Engineer: The target is a DNA-binding protein from Alphaproteobacteria: MDIRDIFAQNIRRVRRQRGVSQEELASLANIDRTYVSALERSVYSASLDVVASIAKALDVEPHELLLKSRRN

The starting nanobody, numbered sequentially along its chain, is: QVQLQESGGGLVQPGGSLRLSCTASESISSLLSMGWYRQISGKERELVARIWRGGTYTDYSDSVKGRFTITRDNTKNTVYLQMNSLKRGDTAVYYCNARRIVSGSVEDIWGQGTQVTVSS

This is the structural model for those sequences.
Amino acid sequence: MDIRDIFAQNIRRVRRQRGVSQEELASLANIDRTYVSALERSVYSASLDVVASIAKALDVEPHELLLKSRRN
Amino acid sequence: QVQLQESGGGLVQPGGSLRLSCTASESISSLLSMGWYRQISGKERELVARIWRGGTYTDYSDSVKGRFTITRDNTKNTVYLQMNSLKRGDTAVYYCNARRIVSGSVEDIWGQGTQVTVSS
């Protein structure tokens, strides 16, 4: 599984758990909503700064967004 | 401006139960999260339990897992903390917290606190 797929799946999972829309996540992370959508579709490779910004917006550590889910 | 009012604190014996309530002055359905923090005397305020918008995902500190349950009732703009199997170490001031997203940032809103004392 590609790291971009892992990141995309983790963003979607955590965002939905917190009840945060893609638009709200984009606002909190100071990036475009279309970029959030593209990341959740594994289209782009995010920079470390973007990973950190999304993790901060979702109140998780950056590494949590990069780990494979063993149980979904 | 959202205001939070806690109730339900008090004195209880070890092993006993209490139910805390926190009522918001406005609709809670749009708030990012609601929850409870506590301040044990001489320590920093710590998370106890939190329920996120959508109502199905919750966070608990390890020290209260299995004993405390957080729930929300959007029709009453209220969140509840059911505290079972209380221990002396649960003695603290319990603060209701709400978070909302405002202009691309998260705002914390705090209640005044309610005392919970667990004593034999």

Analyst: All structures and binding outcomes here are computed predictions, not measurements.

Engineer: What's the likely effect of L32I/Y57A on the starting design?

Analyst: Likely a gain in binding, so it becomes the reference. In CDR1, L32 only grazes target R18 and V20, whereas I32 rests against E24 and L28. In CDR2, the smaller A57 trades target Q17 for R18. Binder W52 gains contact with V20 and L58, and G54 forms a backbone hydrogen bond with R18. That closer fit may outweigh binder R99's lost salt bridge to target D59.

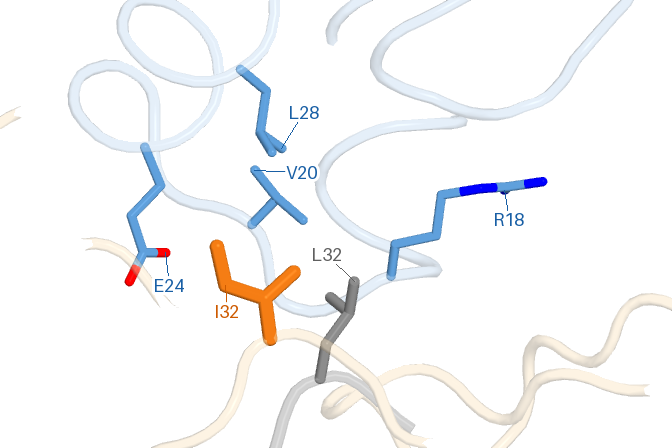
L32I beside target R18, V20, E24 and L28, with the old side chain gray, the new one orange and target residues blue. Each close-up shows one of several predicted models, with close polar atoms joined by dashes; only those that persist from model to model count as bonds in the text.

Engineer: Would L31F/R50K/G54A/I101Y be expected to outcompete the reference?

Analyst: Yes, plausibly it would, and all four edits carry forward. K50 keeps the salt bridge to target D59 and also lies against it. A54 keeps its backbone bond and adds packing against R18. In CDR3, Y101 covers target E23, E24 and S27, where isoleucine covered E24, S27 and L28. Binder V106 takes over from G104 in hydrogen bonding to S27. Position 31 has no lasting contact either way, and no single edit can be credited.

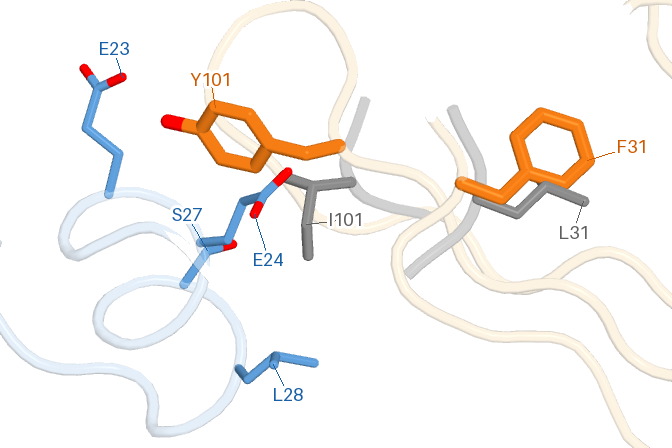
I101Y and L31F, shown with target E23, E24, S27 and L28.

Engineer: Does W52Y/R53W/R99V/Y101T strengthen predicted binding?

Analyst: No, predicted binding gets much weaker, with no reliable placement on the target. In the reference, W52 spans target R18, V20, L58 and D59, while R53 bonds to G19's backbone and pairs with E24. Tyrosine offers less surface, and tryptophan cannot form that salt bridge. The smaller V99 and T101 may also cost packing.

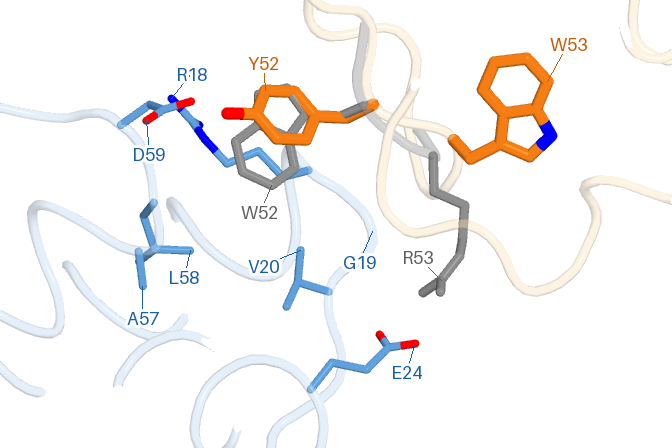
W52Y and R53W laid onto the reference pose, near target R18, G19, V20, E24, L58 and D59.

Engineer: Does K50Y/W52F/Y101K/V106Y retain, exceed or fall short of the reference's modelled binding?

Analyst: It is predicted to fall far short, and its docking is uncertain. Y50 lacks the charge that pairs with target D59, and F52 shrinks the central ring. K101 and Y106 also alter both CDR3 side chains lying against target S27.

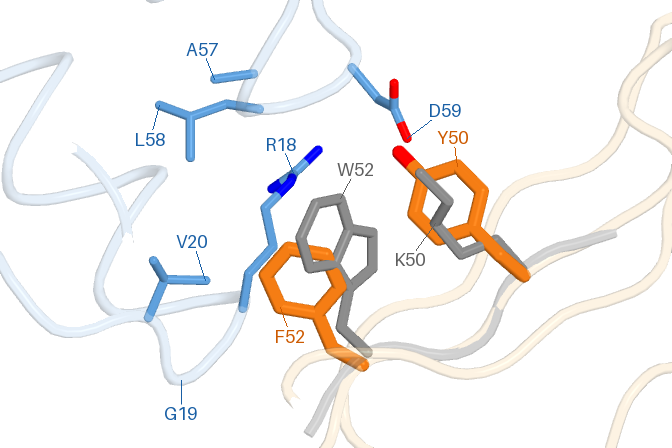
W52F and K50Y overlaid on the reference pose, near target R18, V20, L58 and D59.

Engineer: Is the nanobody predicted to bind better or worse after R53Y/D59N?

Analyst: Much worse, the model predicts, with no trustworthy pose. Binder D59 sits near the target's own D59, so neutralizing it should ease repulsion. But Y53 cannot form a salt bridge with target E24, which I suspect matters more.

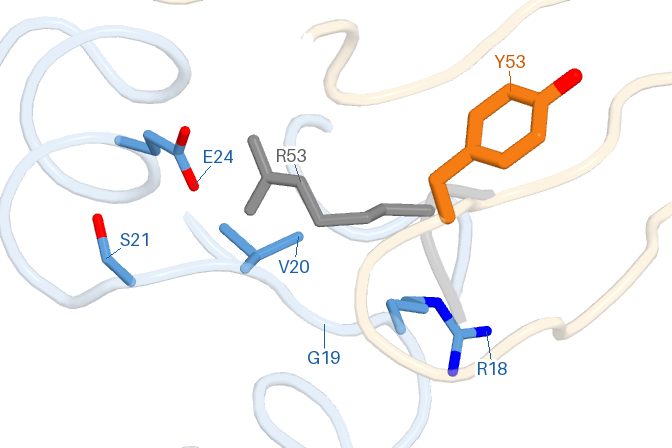
R53Y placed on the reference pose, near target R18, G19 and E24.

Engineer: What's the likely effect of W52Y/A54G/A57Y/T58A?

Analyst: Likely a large loss in binding, and no clear pose emerges. Binder W52, A54 and A57 all touch target R18 in the reference, while T58 has no stable contact. Reworking all three may undo the fit around that arginine.

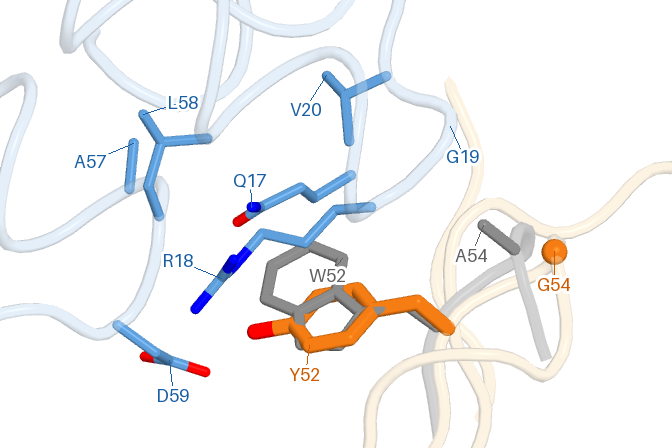
W52Y and A54G laid onto the reference pose, around target Q17, R18, V20 and L58.

Engineer: Would R53G/R99E be expected to outcompete the reference?

Analyst: No, plausibly it would lose heavily, and its position is unresolved. G53 has no side chain to reach target E24. E99 replaces an arginine lying against target L28 and brings negative charge toward an already acidic face. Either could hurt.

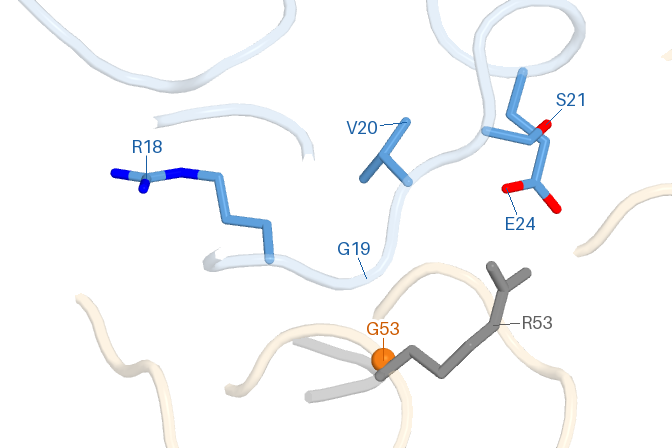
R53G overlaid on the reference pose, near target G19, S21 and E24.

Engineer: Does I32N/Y101D strengthen computed binding?

Analyst: No, predicted binding drops sharply, without a dependable pose. Both original residues lie against target E24. N32 makes a nonpolar contact polar, and D101 swaps a broad ring for a short acid that E23 and E24 would probably repel.

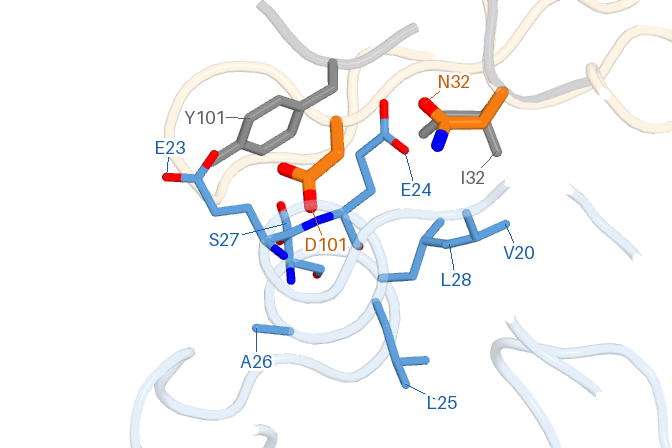
Y101D and I32N placed on the reference pose, near target E23, E24, S27 and L28.

Engineer: Where does I32L/W52Y/Y101F/V102K stand against the reference?

Analyst: Far short in predicted binding, with no convincing placement. L32 restores the starting residue, and V102 has no regular target contact to lose. That points tentatively to the smaller ring at 52 or the missing hydroxyl at 101, beside target E23.

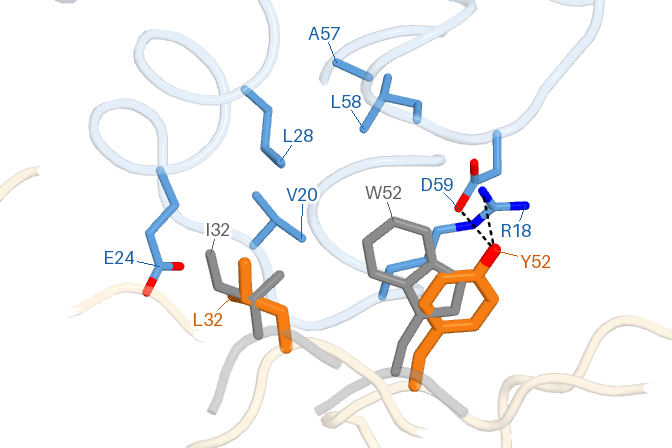
W52Y and I32L, shown with target R18, V20, E24, L28, L58 and D59.

Engineer: Is predicted binding better or worse after G104T/V106S?

Analyst: Much worse, according to the model. Position 104 only brushes target S27 either way. S106 keeps the backbone hydrogen bond to S27 but loses valine's packing against S27 and L28. That suggests the nonpolar side chain matters, though replacing glycine could also strain the loop.

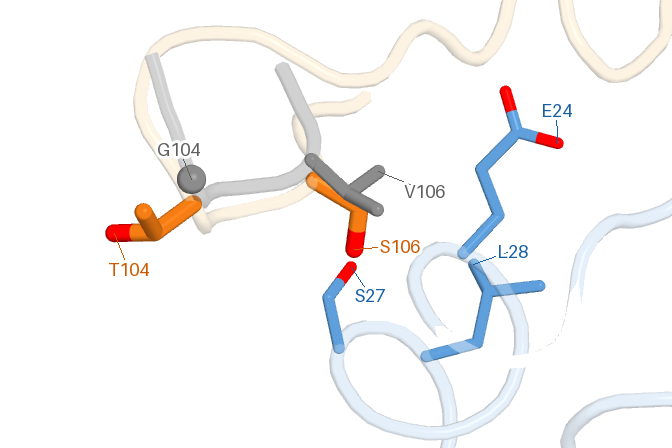
V106S and G104T beside target E24, S27 and L28.

Engineer: What's the likely effect of I32V/A57T/Y101D/S105N?

Analyst: Likely a large loss in binding, despite new hydrogen bonds from T57 to target Q17's backbone and from D101 and G104 to S27. V32 still touches E24, and position 105 stays peripheral. D101, however, replaces packing against target E23 with a nearby like charge, a plausible cause.

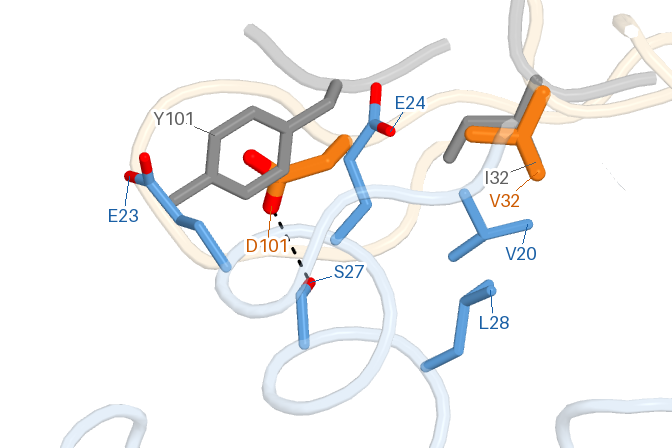
Y101D and I32V beside target E23, E24, S27 and L28.

Engineer: Would A57L/Y101H be expected to outcompete the reference?

Analyst: No, plausibly it would lose by a wide margin, and its pose is unreliable. L57 adds bulk beside target R18, and H101 has less reach across E23, E24 and S27. Their effects can't be separated.

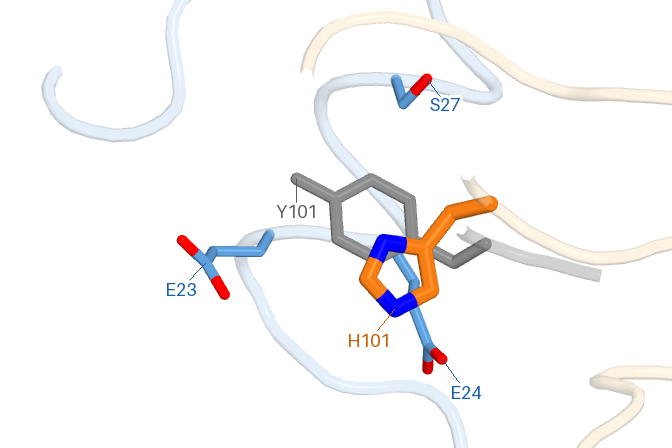
Y101H laid onto the reference pose, beside target E23, E24 and S27.

Engineer: Does S29N/I32L/K50R/W52Y strengthen modelled binding?

Analyst: No, predicted binding is far weaker, with no settled placement. Binder S29 has no persistent contact, and L32 and R50 both occur in the starting design, where R50 pairs with target D59. Losing tryptophan's broad contact is the main suspect, though never tested alone.

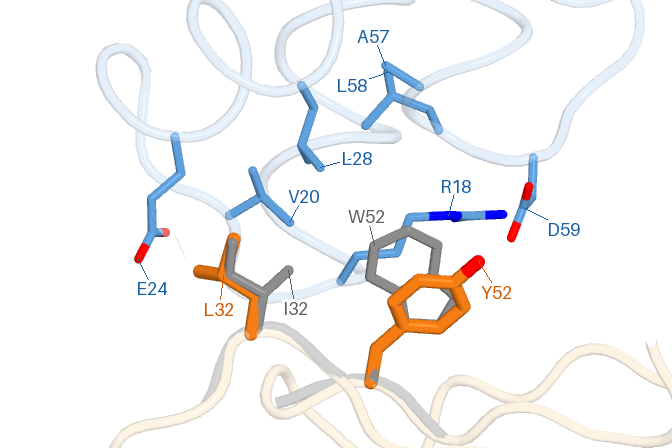
W52Y and I32L overlaid on the reference pose, near target R18, V20, E24, L28 and L58.

Engineer: Does I32L/A57V/T58I/S105R retain, exceed or fall short of the reference's computed binding?

Analyst: It is predicted to exceed it and becomes the reference. L32 reaches target L28 as well as E24, and I58 gains contact with target D59. V57 lets go of R18, and R105 just skims S27. Binder W52 adds packing against L28 and a hydrogen bond to target D59, T56 bonds to Q17's backbone, and the two D59 residues no longer sit close. Since round one gains with the opposite swap at 32, the best residue there may depend on its neighbors.

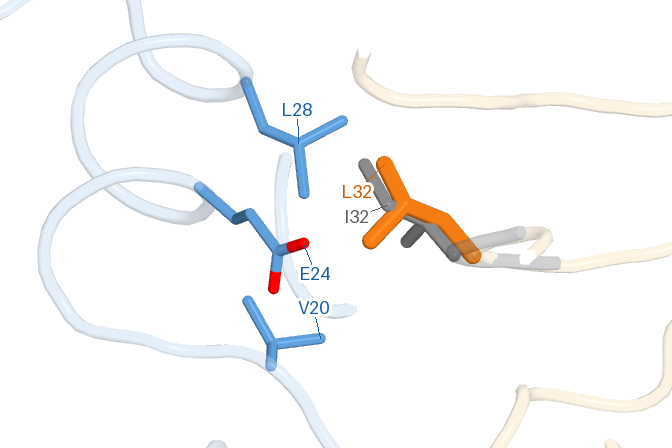
I32L beside target V20, E24 and L28.

Engineer: Is the nanobody predicted to bind better or worse after Y101K/G104N?

Analyst: Much worse, by the prediction. K101 still touches target E23, E24 and S27, and replaces tyrosine's hydrogen bond to E23 with a salt bridge. N104, like glycine, hardly meets S27. The contacts don't explain the loss.

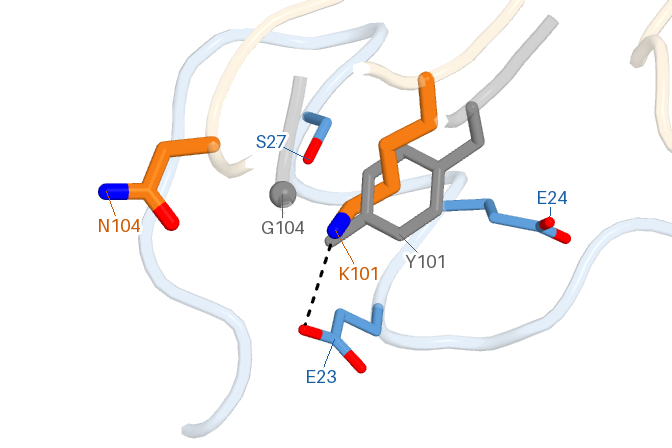
Y101K and G104N beside target E23, E24 and S27.

Engineer: What's the likely effect of K50P/A54G/T56S/I58Q?

Analyst: Likely a large loss in binding. P50 gives up the salt bridge to target D59, and Q58 loses contact with that residue. G54 keeps its backbone bond but stops packing against R18, while S56 loses both Q17 and R18. Binder R53's backbone bond to R18 also goes. R99 gains a salt bridge to target D59, seemingly too little to offset CDR2's losses.

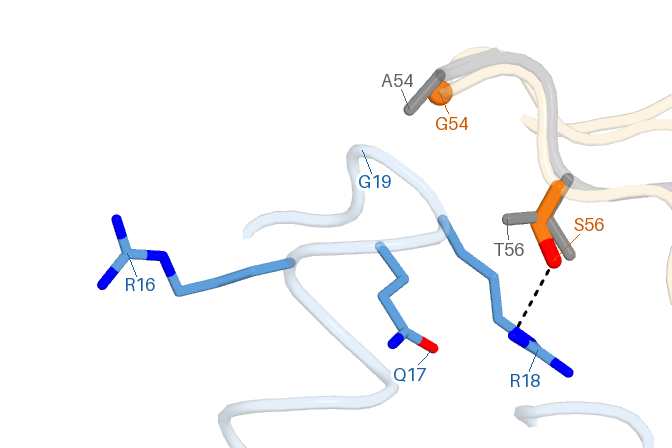
A54G and T56S beside target R16, Q17, R18 and G19.

Engineer: Which design comes out best?

Analyst: The round fourteen design, with a confidently modelled interface and far better predicted binding than the start: QVQLQESGGGLVQPGGSLRLSCTASESISSFLSMGWYRQISGKERELVAKIWRAGTVIDYSDSVKGRFTITRDNTKNTVYLQMNSLKRGDTAVYYCNARRYVSGRVEDIWGQGTQVTVSS

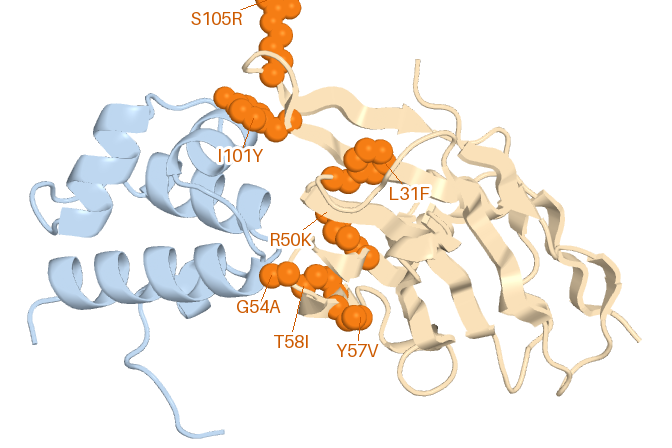
The final complex, with the target pale blue, the binder pale orange and side chains that differ from the start as orange spheres.

Engineer: What does this target want from a binder?

Analyst: The predictions favor broad packing with well-placed positive charges. In CDR2, they favor W52 across target R18, V20, L28, L58 and D59, with R53 pairing with E24 and bonding to the backbone of R18 and G19. Binder A54 and T56 fit against R18, with T56 also bonding to Q17's backbone. Target D59 suits a positive side chain at binder position 50, supported by I58 and a hydrogen bond from framework Y60.

Along the target's E23 to L28 helix, they favor leucine or isoleucine at binder position 32, tyrosine at 101 and nonpolar valine at 106.

They disfavor smaller rings at 52, losing R53, acid at 101 and trimming the side chains around target R18. Extra hydrogen bonds or salt bridges don't guarantee a predicted gain. Because every round combines edits, these preferences remain inferences about individual positions.